The binder covers a surface of the target, a DUF3221 domain-containing protein from Pontibacillus yanchengensis, made up of several strands, a serine-rich loop and an acidic stretch of helix. It is a helical minibinder of 94 residues whose first helix makes most of the contact.

Target sequence: MKKLIPFILVAFVLGSCGQSSNQQEGIVALKKDDVNNLTEILLIPNTSEDEISNKNAEELEDMAKEEDGAYYHFPREEYKSLKIGNKIIVNWDGSQSSSDPPLRTAEKIKVVSN

Starting binder sequence: MSEREKAERHFVLLYTVYLHLSKKYDINNPEDREKFAEELLSAFNQYMEKYYSGDRRKFLNLVREVILERYRQGFLTEQQRDFLLEIIERALQQ

Structure prediction before any mutation:
């Protein structure tokens, strides 16, 4: 038991650095309501609102495939103010579908900029 | 899209709705647990109706296998696994 306590303590300190392997930053490129009061968004990393503004859904999916983006589901009522063009950080549980782009459950969303 | 990929996507929907409803219902309260199960089953059936048109029984068994796999991979607690499996059992009885 004693040896695990130091390990856990070190992990808490390291966790404060924003390491998360199940975290993704990107631009909200698509947003739609789905059945059951869910919102689905497409998140594209390494891009900007200007770069996505002229593109259709198919082109945005292609960008997401190239940039390792993903679709995220979450309850609509929890993040009602989220808009296309927002820059966000999403945490997910590490589980995803095998599709491309993959589908993930968003556990937490933080808006970085609008 | 393969049938397995479809089952994985349906699992993501099921889990997302589960997480949301778990903030509303206390699974340790029998009345809440029943409402939770009814609402979750309803949400899952609506998603299946919209997105799946193949063999219902075979598909439900694939979703069951995904639940078991996600548990073995450490993504679900034993309580979550058992509850989600119960939803699949209810769907199989419809």
């Amino acid at each position: 038991m004693k040896k695990l306590i130091p390990f856990i303590l070190v992990a808490f300190v390291l966790g404060s650095c924003g390491q998360s392997s199940n975290q993704q930053e990107g631009i909200v490129a698509l947003k739609k309501d789905d059945v059951n009061n869910l919102t689905e968004i497409l998140l594209i990393p390494n891009t900007s609102e200007d770069e996505i503004s002229n593109k259709n859904a198919e082109e945005l999916e292609d960008m997401a495939k190239e940039e390792d983006g993903a679709y995220y589901h979450f309850p609509r009522e929890e993040y009602k103010s989220l808009k296309i063009g927002n820059k966000i950080i999403v945490n997910w549980d590490g589980s995803q579908s095998s599709s491309d782009p993959p589908l993930r459950t968003a556990e937490k969303i933080k808006v970085v900029s609008n | 899209m393969s049938e397995r990929e479809k089952a994985e996507r349906h699992f993501v929907l099921l889990y997302t709705v589960y997480l949301h409803l778990s903030k509303k219902y206390d699974i340790n309260n029998p009345e809440d647990r029943e409402k939770f199960a009814e609402e979750l089953l309803s949400a899952f059936n609506q998603y299946m109706e919209k997105y799946y048109s193949g063999d219902r029984r075979k598909f439900l068994n694939l979703v069951r296998e995904v639940i078991l796999e996600r548990y073995r991979q450490g993504f679900l607690t034993e309580q979550q696994r058992d509850f989600l499996l119960e939803i699949i059992e209810r769907a199989l009885q419809q």

All structures and outcomes here are computed predictions, and no binding has been measured. Each mutant is compared with the parent sequence, meaning the best design up to that point.

## Mutant 1

With lysine in place of Tyr47, predicted binding is about the same as for the parent sequence. The tyrosine, in the binder's second helix, rests against target Val35. The lysine instead forms a salt bridge with target Asp93 and hydrogen bonds to target Ser95 and Thr105. The binder also sits differently, so these bonds are not simple additions to the old interface. Tyr47 stays.

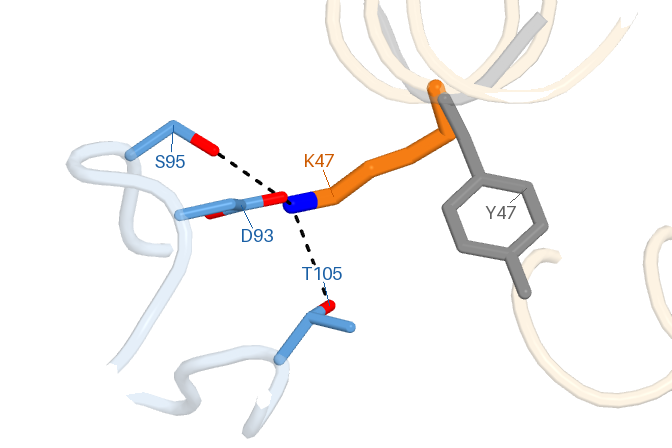
Lysine (orange) in place of Tyr47 (gray), with target Asp93, Ser95 and Thr105 (blue) and the old binder overlaid on the new pose. These views use one predicted model apiece and draw its polar contacts as dashes; the text goes by what most predictions agree on, which may be fewer bonds.

## Mutant 2

With asparagine in place of Gln46, predicted binding improves. This second-helix glutamine only grazes target Asn36, whereas asparagine hydrogen bonds to it. Being one methylene shorter probably puts the amide at a better distance. The mutation joins the parent sequence.

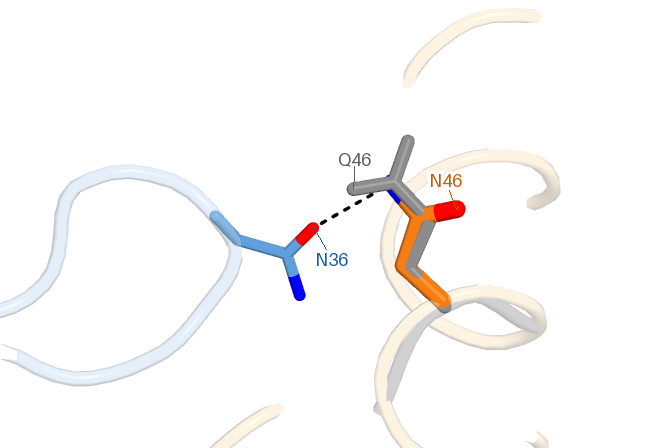
Asparagine in place of Gln46 beside target Asn36, with the old binder overlaid on the new pose.

## Mutant 3

When it comes to isoleucine in place of His20 and valine in place of Phe75, modelled binding gets far worse. In the first helix, isoleucine keeps the histidine's contact with target Pro75 but cannot make its hydrogen bonds to target Glu77 and Glu78. In a binder loop, Phe75 covers target Gly94 and Ser95, while the smaller valine reaches only the serine. Binder Thr16 and Val17 also lose touch with target Phe74 and Leu38, respectively. Either mutation could be responsible, and neither is kept.

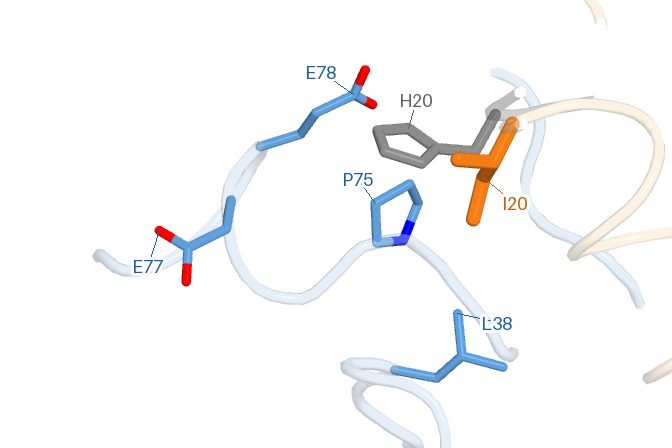
Isoleucine in place of His20, with target Leu38, Pro75, Glu77 and Glu78.

## Mutant 4

With phenylalanine in place of Leu13 and histidine in place of Gln73, binding is predicted to be weaker than for the parent sequence. The first-helix leucine lies against target His73, and the larger ring also reaches target Val35 and Leu38. Binder position 73, in the third helix, makes no lasting contact either way. Backbone hydrogen bonds from binder Val12 to target Thr105 and from binder Ala43 to target Asn36 disappear. The ring may wedge the surfaces apart, though its effect is not isolated. Both mutations are dropped.

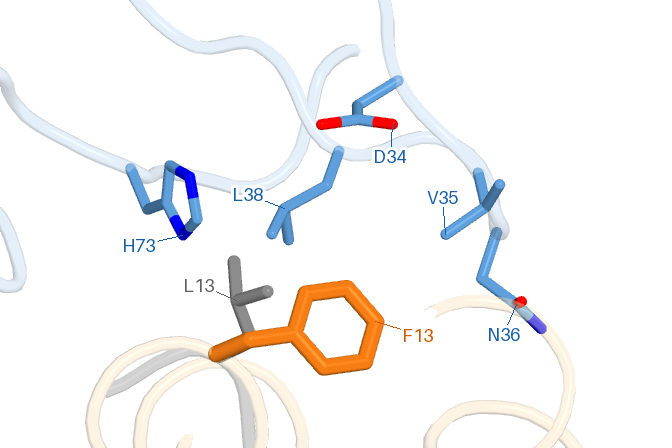
Phenylalanine in place of Leu13, with target Asp34, Val35, Asn36, Leu38 and His73.

## Mutant 5

With threonine in place of Val12, computed binding holds steady. This first-helix valine nestles against target Leu103, Arg104 and Thr105. The similarly shaped threonine keeps the backbone hydrogen bond to Thr105 but loses the packing against that residue, and binder Arg70 loses its hydrogen bond to target Ser95. The added hydroxyl brings no apparent benefit, and Val12 stays.

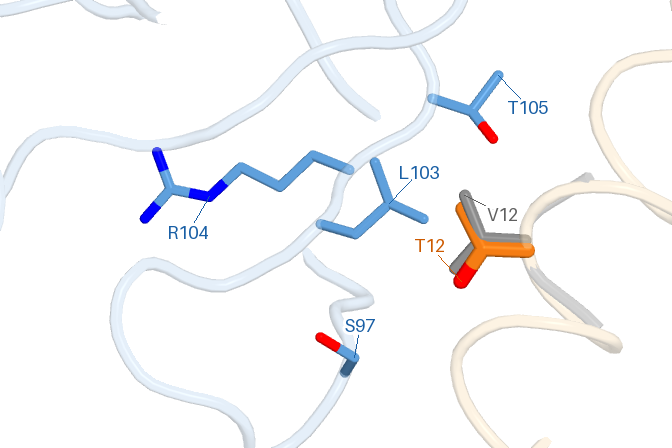
Threonine in place of Val12, with target Ser97, Leu103, Arg104 and Thr105.

## Mutant 6

As for glutamate in place of Ala43, predicted binding gets worse. The alanine, in the second helix, sits against target Asn36 and makes a backbone hydrogen bond to it. The mutant adopts another pose, with the glutamate hydrogen bonded to the side chain and backbone of target Ser98. A longer side chain may not suit the close approach to Asn36. Ala43 is retained.

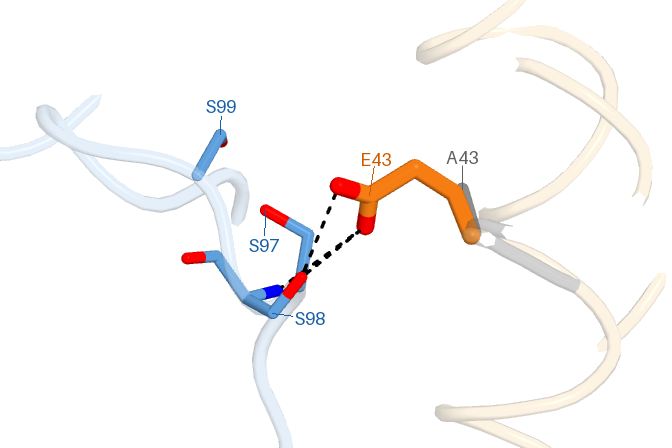
Glutamate in place of Ala43, with target Ser97, Ser98 and Ser99 and the old binder overlaid on the new pose.

## Mutant 7

With threonine in place of Lys23 and glutamine in place of Asn46, modelled binding is weaker than for the parent sequence. The first-helix lysine forms a salt bridge with target Glu78, while the short, neutral threonine finds no regular partner. Binder His20 also loses its hydrogen bond to that glutamate. Glutamine gives up the hydrogen bond to target Asn36 and merely brushes it and Val35. Since this undoes an earlier gain, the separate cost of losing Lys23 is unknown. Neither mutation is kept.

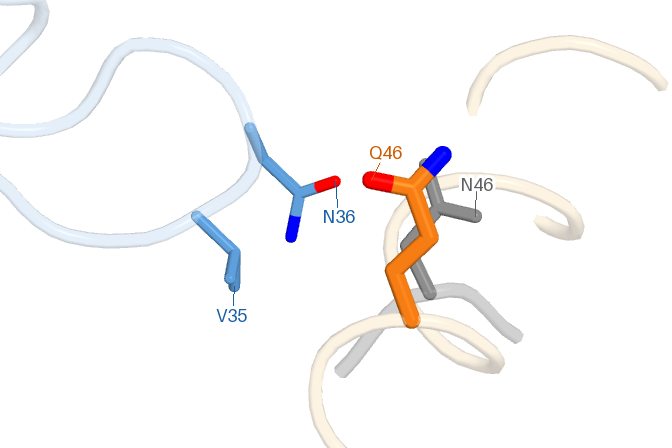
Glutamine in place of Asn46, with target Val35 and Asn36.

## Mutant 8

With aspartate in place of Glu8, predicted binding weakens. From the first helix, the glutamate lies against target Ser97 and hydrogen bonds to both the side chain and backbone of target Ser98. Aspartate keeps all but the backbone bond. The charge is unchanged, which suggests that reach matters here. Glu8 stays.

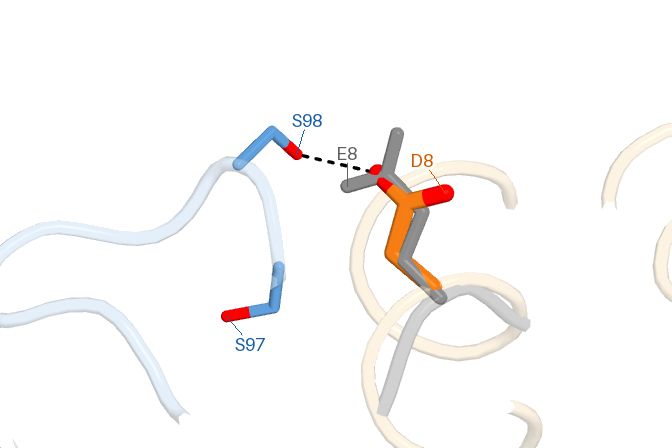
Aspartate in place of Glu8, with target Ser97 and Ser98.

## Mutant 9

When it comes to lysine in place of Tyr15 and glutamine in place of Lys50, predicted binding gets far better. In the first helix, Lys15 preserves the tyrosine's contact with target Thr105 and adds a salt bridge to target Asp93. In the second, Gln50 leans on target Val35 as the old lysine does. The gain comes despite lost contacts between binder Thr16 and target Leu38 and between binder Arg70 and target Ser95. The new charge pair is a plausible cause, but neither mutation is tested alone. Both enter the parent sequence.

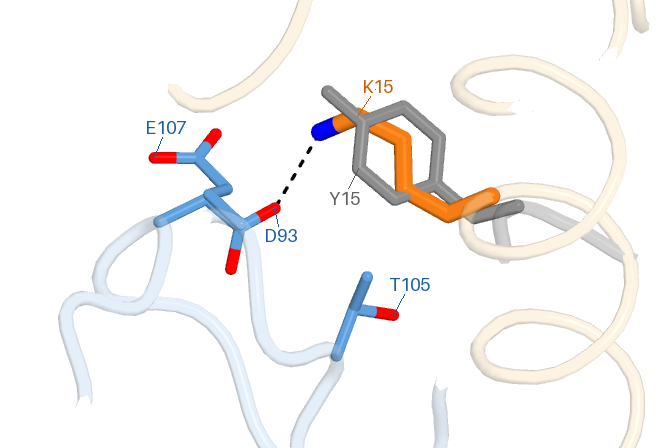
Lysine in place of Tyr15, with target Asp93, Thr105 and Glu107.

## Mutant 10

With threonine in place of Val12, now alongside Lys15 and Gln50, computed binding is weaker than for the parent sequence. Contacts with target Leu103, Arg104 and Thr105 all persist, and binder Thr16 regains target Leu38, so the contacts do not explain the decline. A mutation that is neutral in one sequence can evidently be unfavorable in another. Val12 stays.

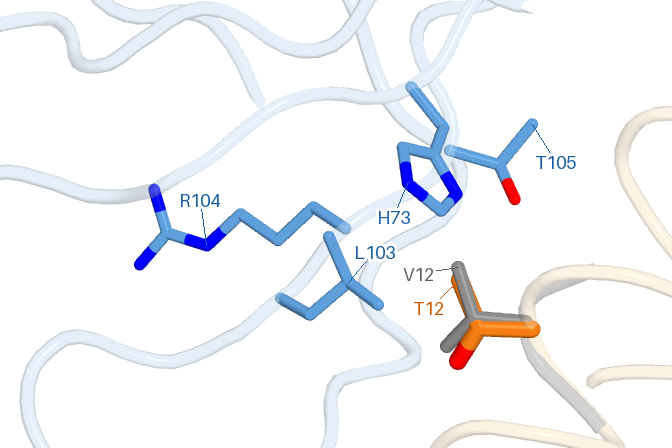
Threonine in place of Val12, with target His73, Leu103, Arg104 and Thr105.

## Mutant 11

With isoleucine in place of Val12, predicted binding holds steady. Isoleucine keeps the valine's contacts and extends to target Gln96, while binder Arg70 recovers its hydrogen bond to target Ser95. The site seems to have room for a slightly larger nonpolar group without rewarding it. The parent sequence is unchanged.

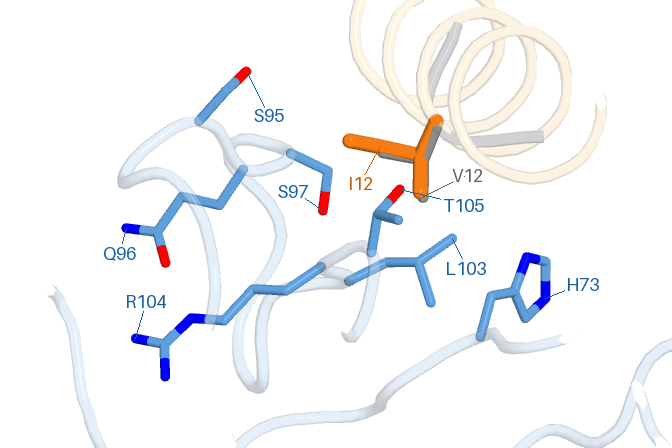
Isoleucine in place of Val12, with target His73, Ser95 to Ser97 and Leu103 to Thr105.

## Mutant 12

As for arginine in place of Glu8 and isoleucine in place of Leu13, modelled binding gets far worse. Arginine still hydrogen bonds to target Ser98 but loses that residue's backbone and the contact with target Ser97, both of which binder Glu5 takes up. Binder Arg9 loses its salt bridge to target Glu40. Isoleucine keeps the leucine's contact with target Leu38 and adds target His73. The charge reversal may unsettle the interface, and a beta-branched side chain may suit the helix less well, but their shares cannot be separated. Both are dropped.

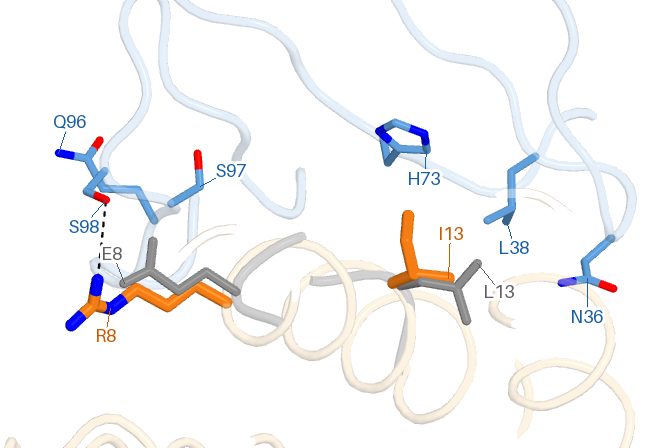
Arginine in place of Glu8 and isoleucine in place of Leu13, with target Asn36, Leu38, His73 and Gln96 to Ser98.

## Mutant 13

With glutamate in place of Arg70, expected binding is about the same as for the parent sequence. This third-helix position trades a hydrogen bond to the backbone of target Gln96 for one to target Ser95. Binder Lys15 also bonds to that serine, and binder Thr16 meets target Leu38. The polar loop appears to accept either charge here. Arg70 stays.

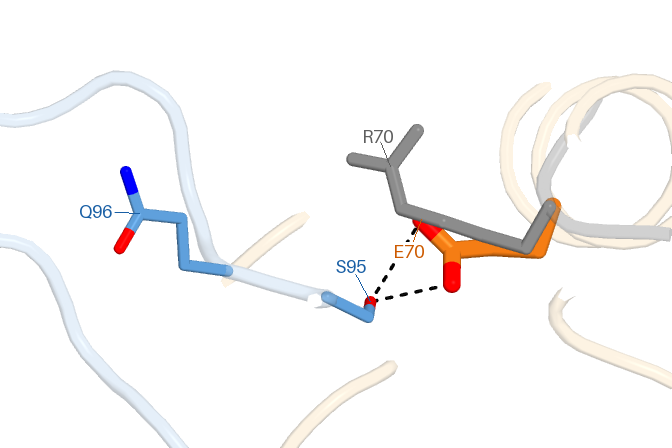
Glutamate in place of Arg70, with target Ser95 and Gln96.

## Mutant 14

With leucine in place of Gln50, predicted binding weakens. Both side chains rest on target Val35, which might seem a natural partner for leucine, so the local contacts offer no explanation. Elsewhere, binder Thr16 gains contact with target Leu38, while binder Arg9 loses its salt bridge to target Glu40, which may contribute. Gln50 is retained.

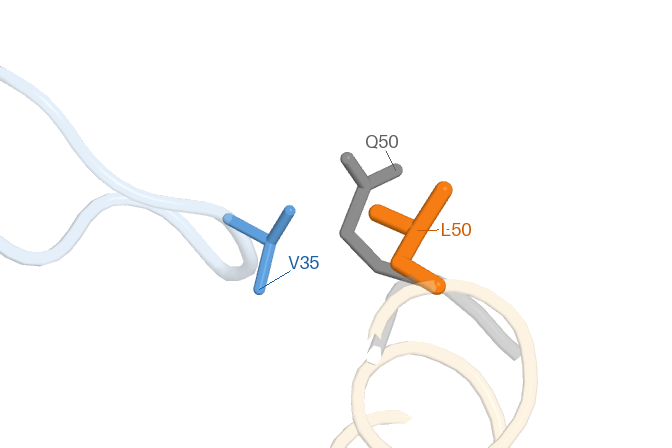
Leucine in place of Gln50, beside target Val35.

## Mutant 15

When it comes to lysine in place of Glu8, computed binding gets worse. Lysine hydrogen bonds to the side chain of target Ser98 but loses its backbone and the contact with target Ser97. Binder Glu5 engages Ser98, and the salt bridge from binder Arg9 to target Glu40 breaks. Every replacement for Glu8 lacks the backbone bond, suggesting that this position needs a hydrogen bond acceptor with enough reach. Glu8 stays.

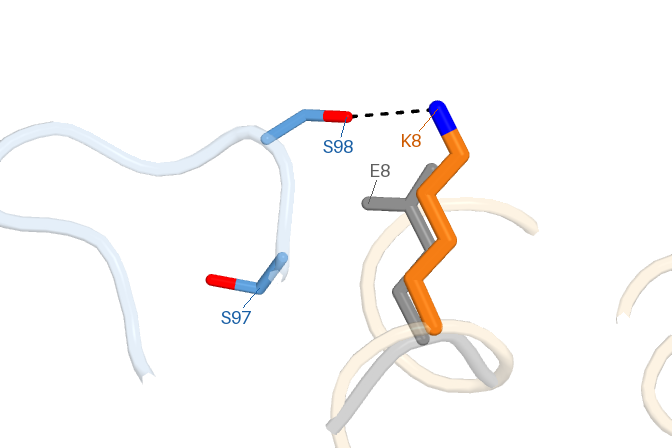
Lysine in place of Glu8, with target Ser97 and Ser98.

## Mutant 16

With phenylalanine in place of Ala43, binding is predicted to be weaker than for the parent sequence. The packing and backbone hydrogen bond with target Asn36 survive, and binder Val12 gains contact with target His73, but binder Tyr51 loses its hydrogen bond to target Asp34. The ring finds no new partner and may nudge the second helix out of position. Ala43 stays.

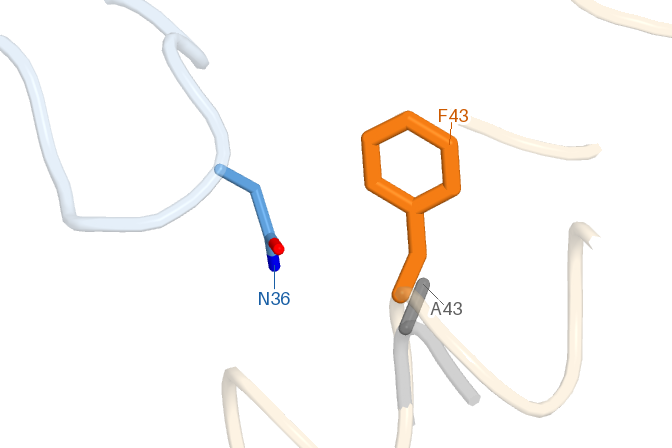
Phenylalanine in place of Ala43, beside target Asn36.

## Mutant 17

With methionine in place of Leu13, predicted binding improves. Leucine presses against target Leu38, whereas methionine only skims target Asn36, Leu38 and His73. The contacts alone do not account for the gain, though a flexible, unbranched side chain may let the surrounding interface settle more easily. The mutation joins the parent sequence.

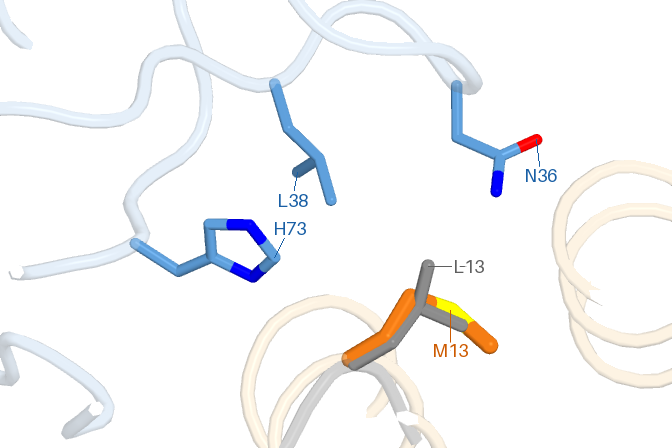
Methionine in place of Leu13, with target Asn36, Leu38 and His73.

## Mutant 18

As for alanine in place of Glu5, modelled binding stays where it is. Near the start of the first helix, the glutamate makes only glancing contact with target Ser98 and Ser99, as does alanine, which also brushes Ser97. Small changes elsewhere seem to balance: binder Arg9 and Thr16 gain contacts with target Ser99 and Thr105, while binder Lys15 and His20 lose packing against target Thr105 and Glu78, respectively. The mutation is not kept.

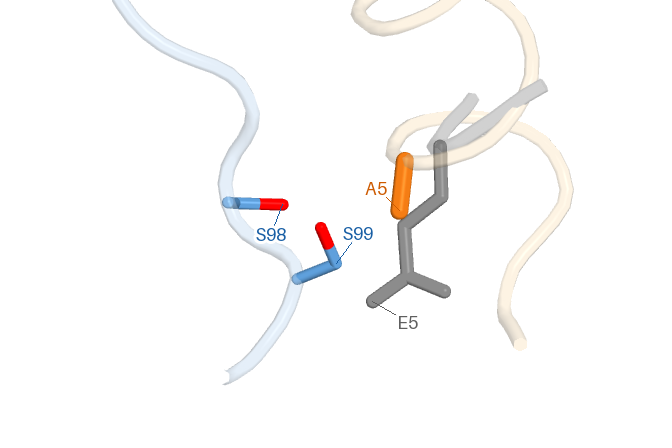
Alanine in place of Glu5, with target Ser98 and Ser99.

## The resulting design

The best design overall is mutant 17, with methionine in place of Leu13, lysine in place of Tyr15, asparagine in place of Gln46 and glutamine in place of Lys50. It is predicted to bind far better than the starting binder, and its interface is modelled with confidence.

Final binder sequence: MSEREKAERHFVMLKTVYLHLSKKYDINNPEDREKFAEELLSAFNNYMEQYYSGDRRKFLNLVREVILERYRQGFLTEQQRDFLLEIIERALQQ

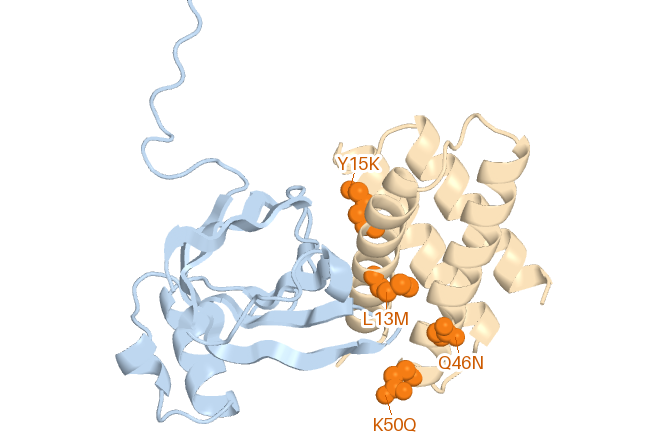
The whole final complex, with the target pale blue, the binder pale orange and the side chains that differ from the start as orange spheres.

## What this target wants from a binder

The predictions favor a first helix with a nonpolar center and well-matched polar groups around it. Valine or isoleucine at binder position 12 covers the target strand from Leu103 to Thr105, with flexible methionine preferred at 13. Glutamate at 8 reaches target Ser98. Binder Arg9, Lys15, His20 and Lys23 meet the target's acidic Glu40, Asp93, Glu77 and Glu78, although none of these pairings is tested alone.

In the binder's second helix, the predictions favor a small alanine at 43 and a short amide at 46, both against target Asn36, and glutamine over leucine at 50, beside target Val35. Binder positions 5 and 70 appear more tolerant.

The predictions argue against a shorter or positive side chain at binder position 8, threonine at 12 once Lys15 and Gln50 are present, large residues at 43, and replacing His20 and Phe75 together with aliphatic residues. Extra contacts alone do not reliably improve predicted binding, especially when they come at the expense of existing hydrogen bonds or salt bridges.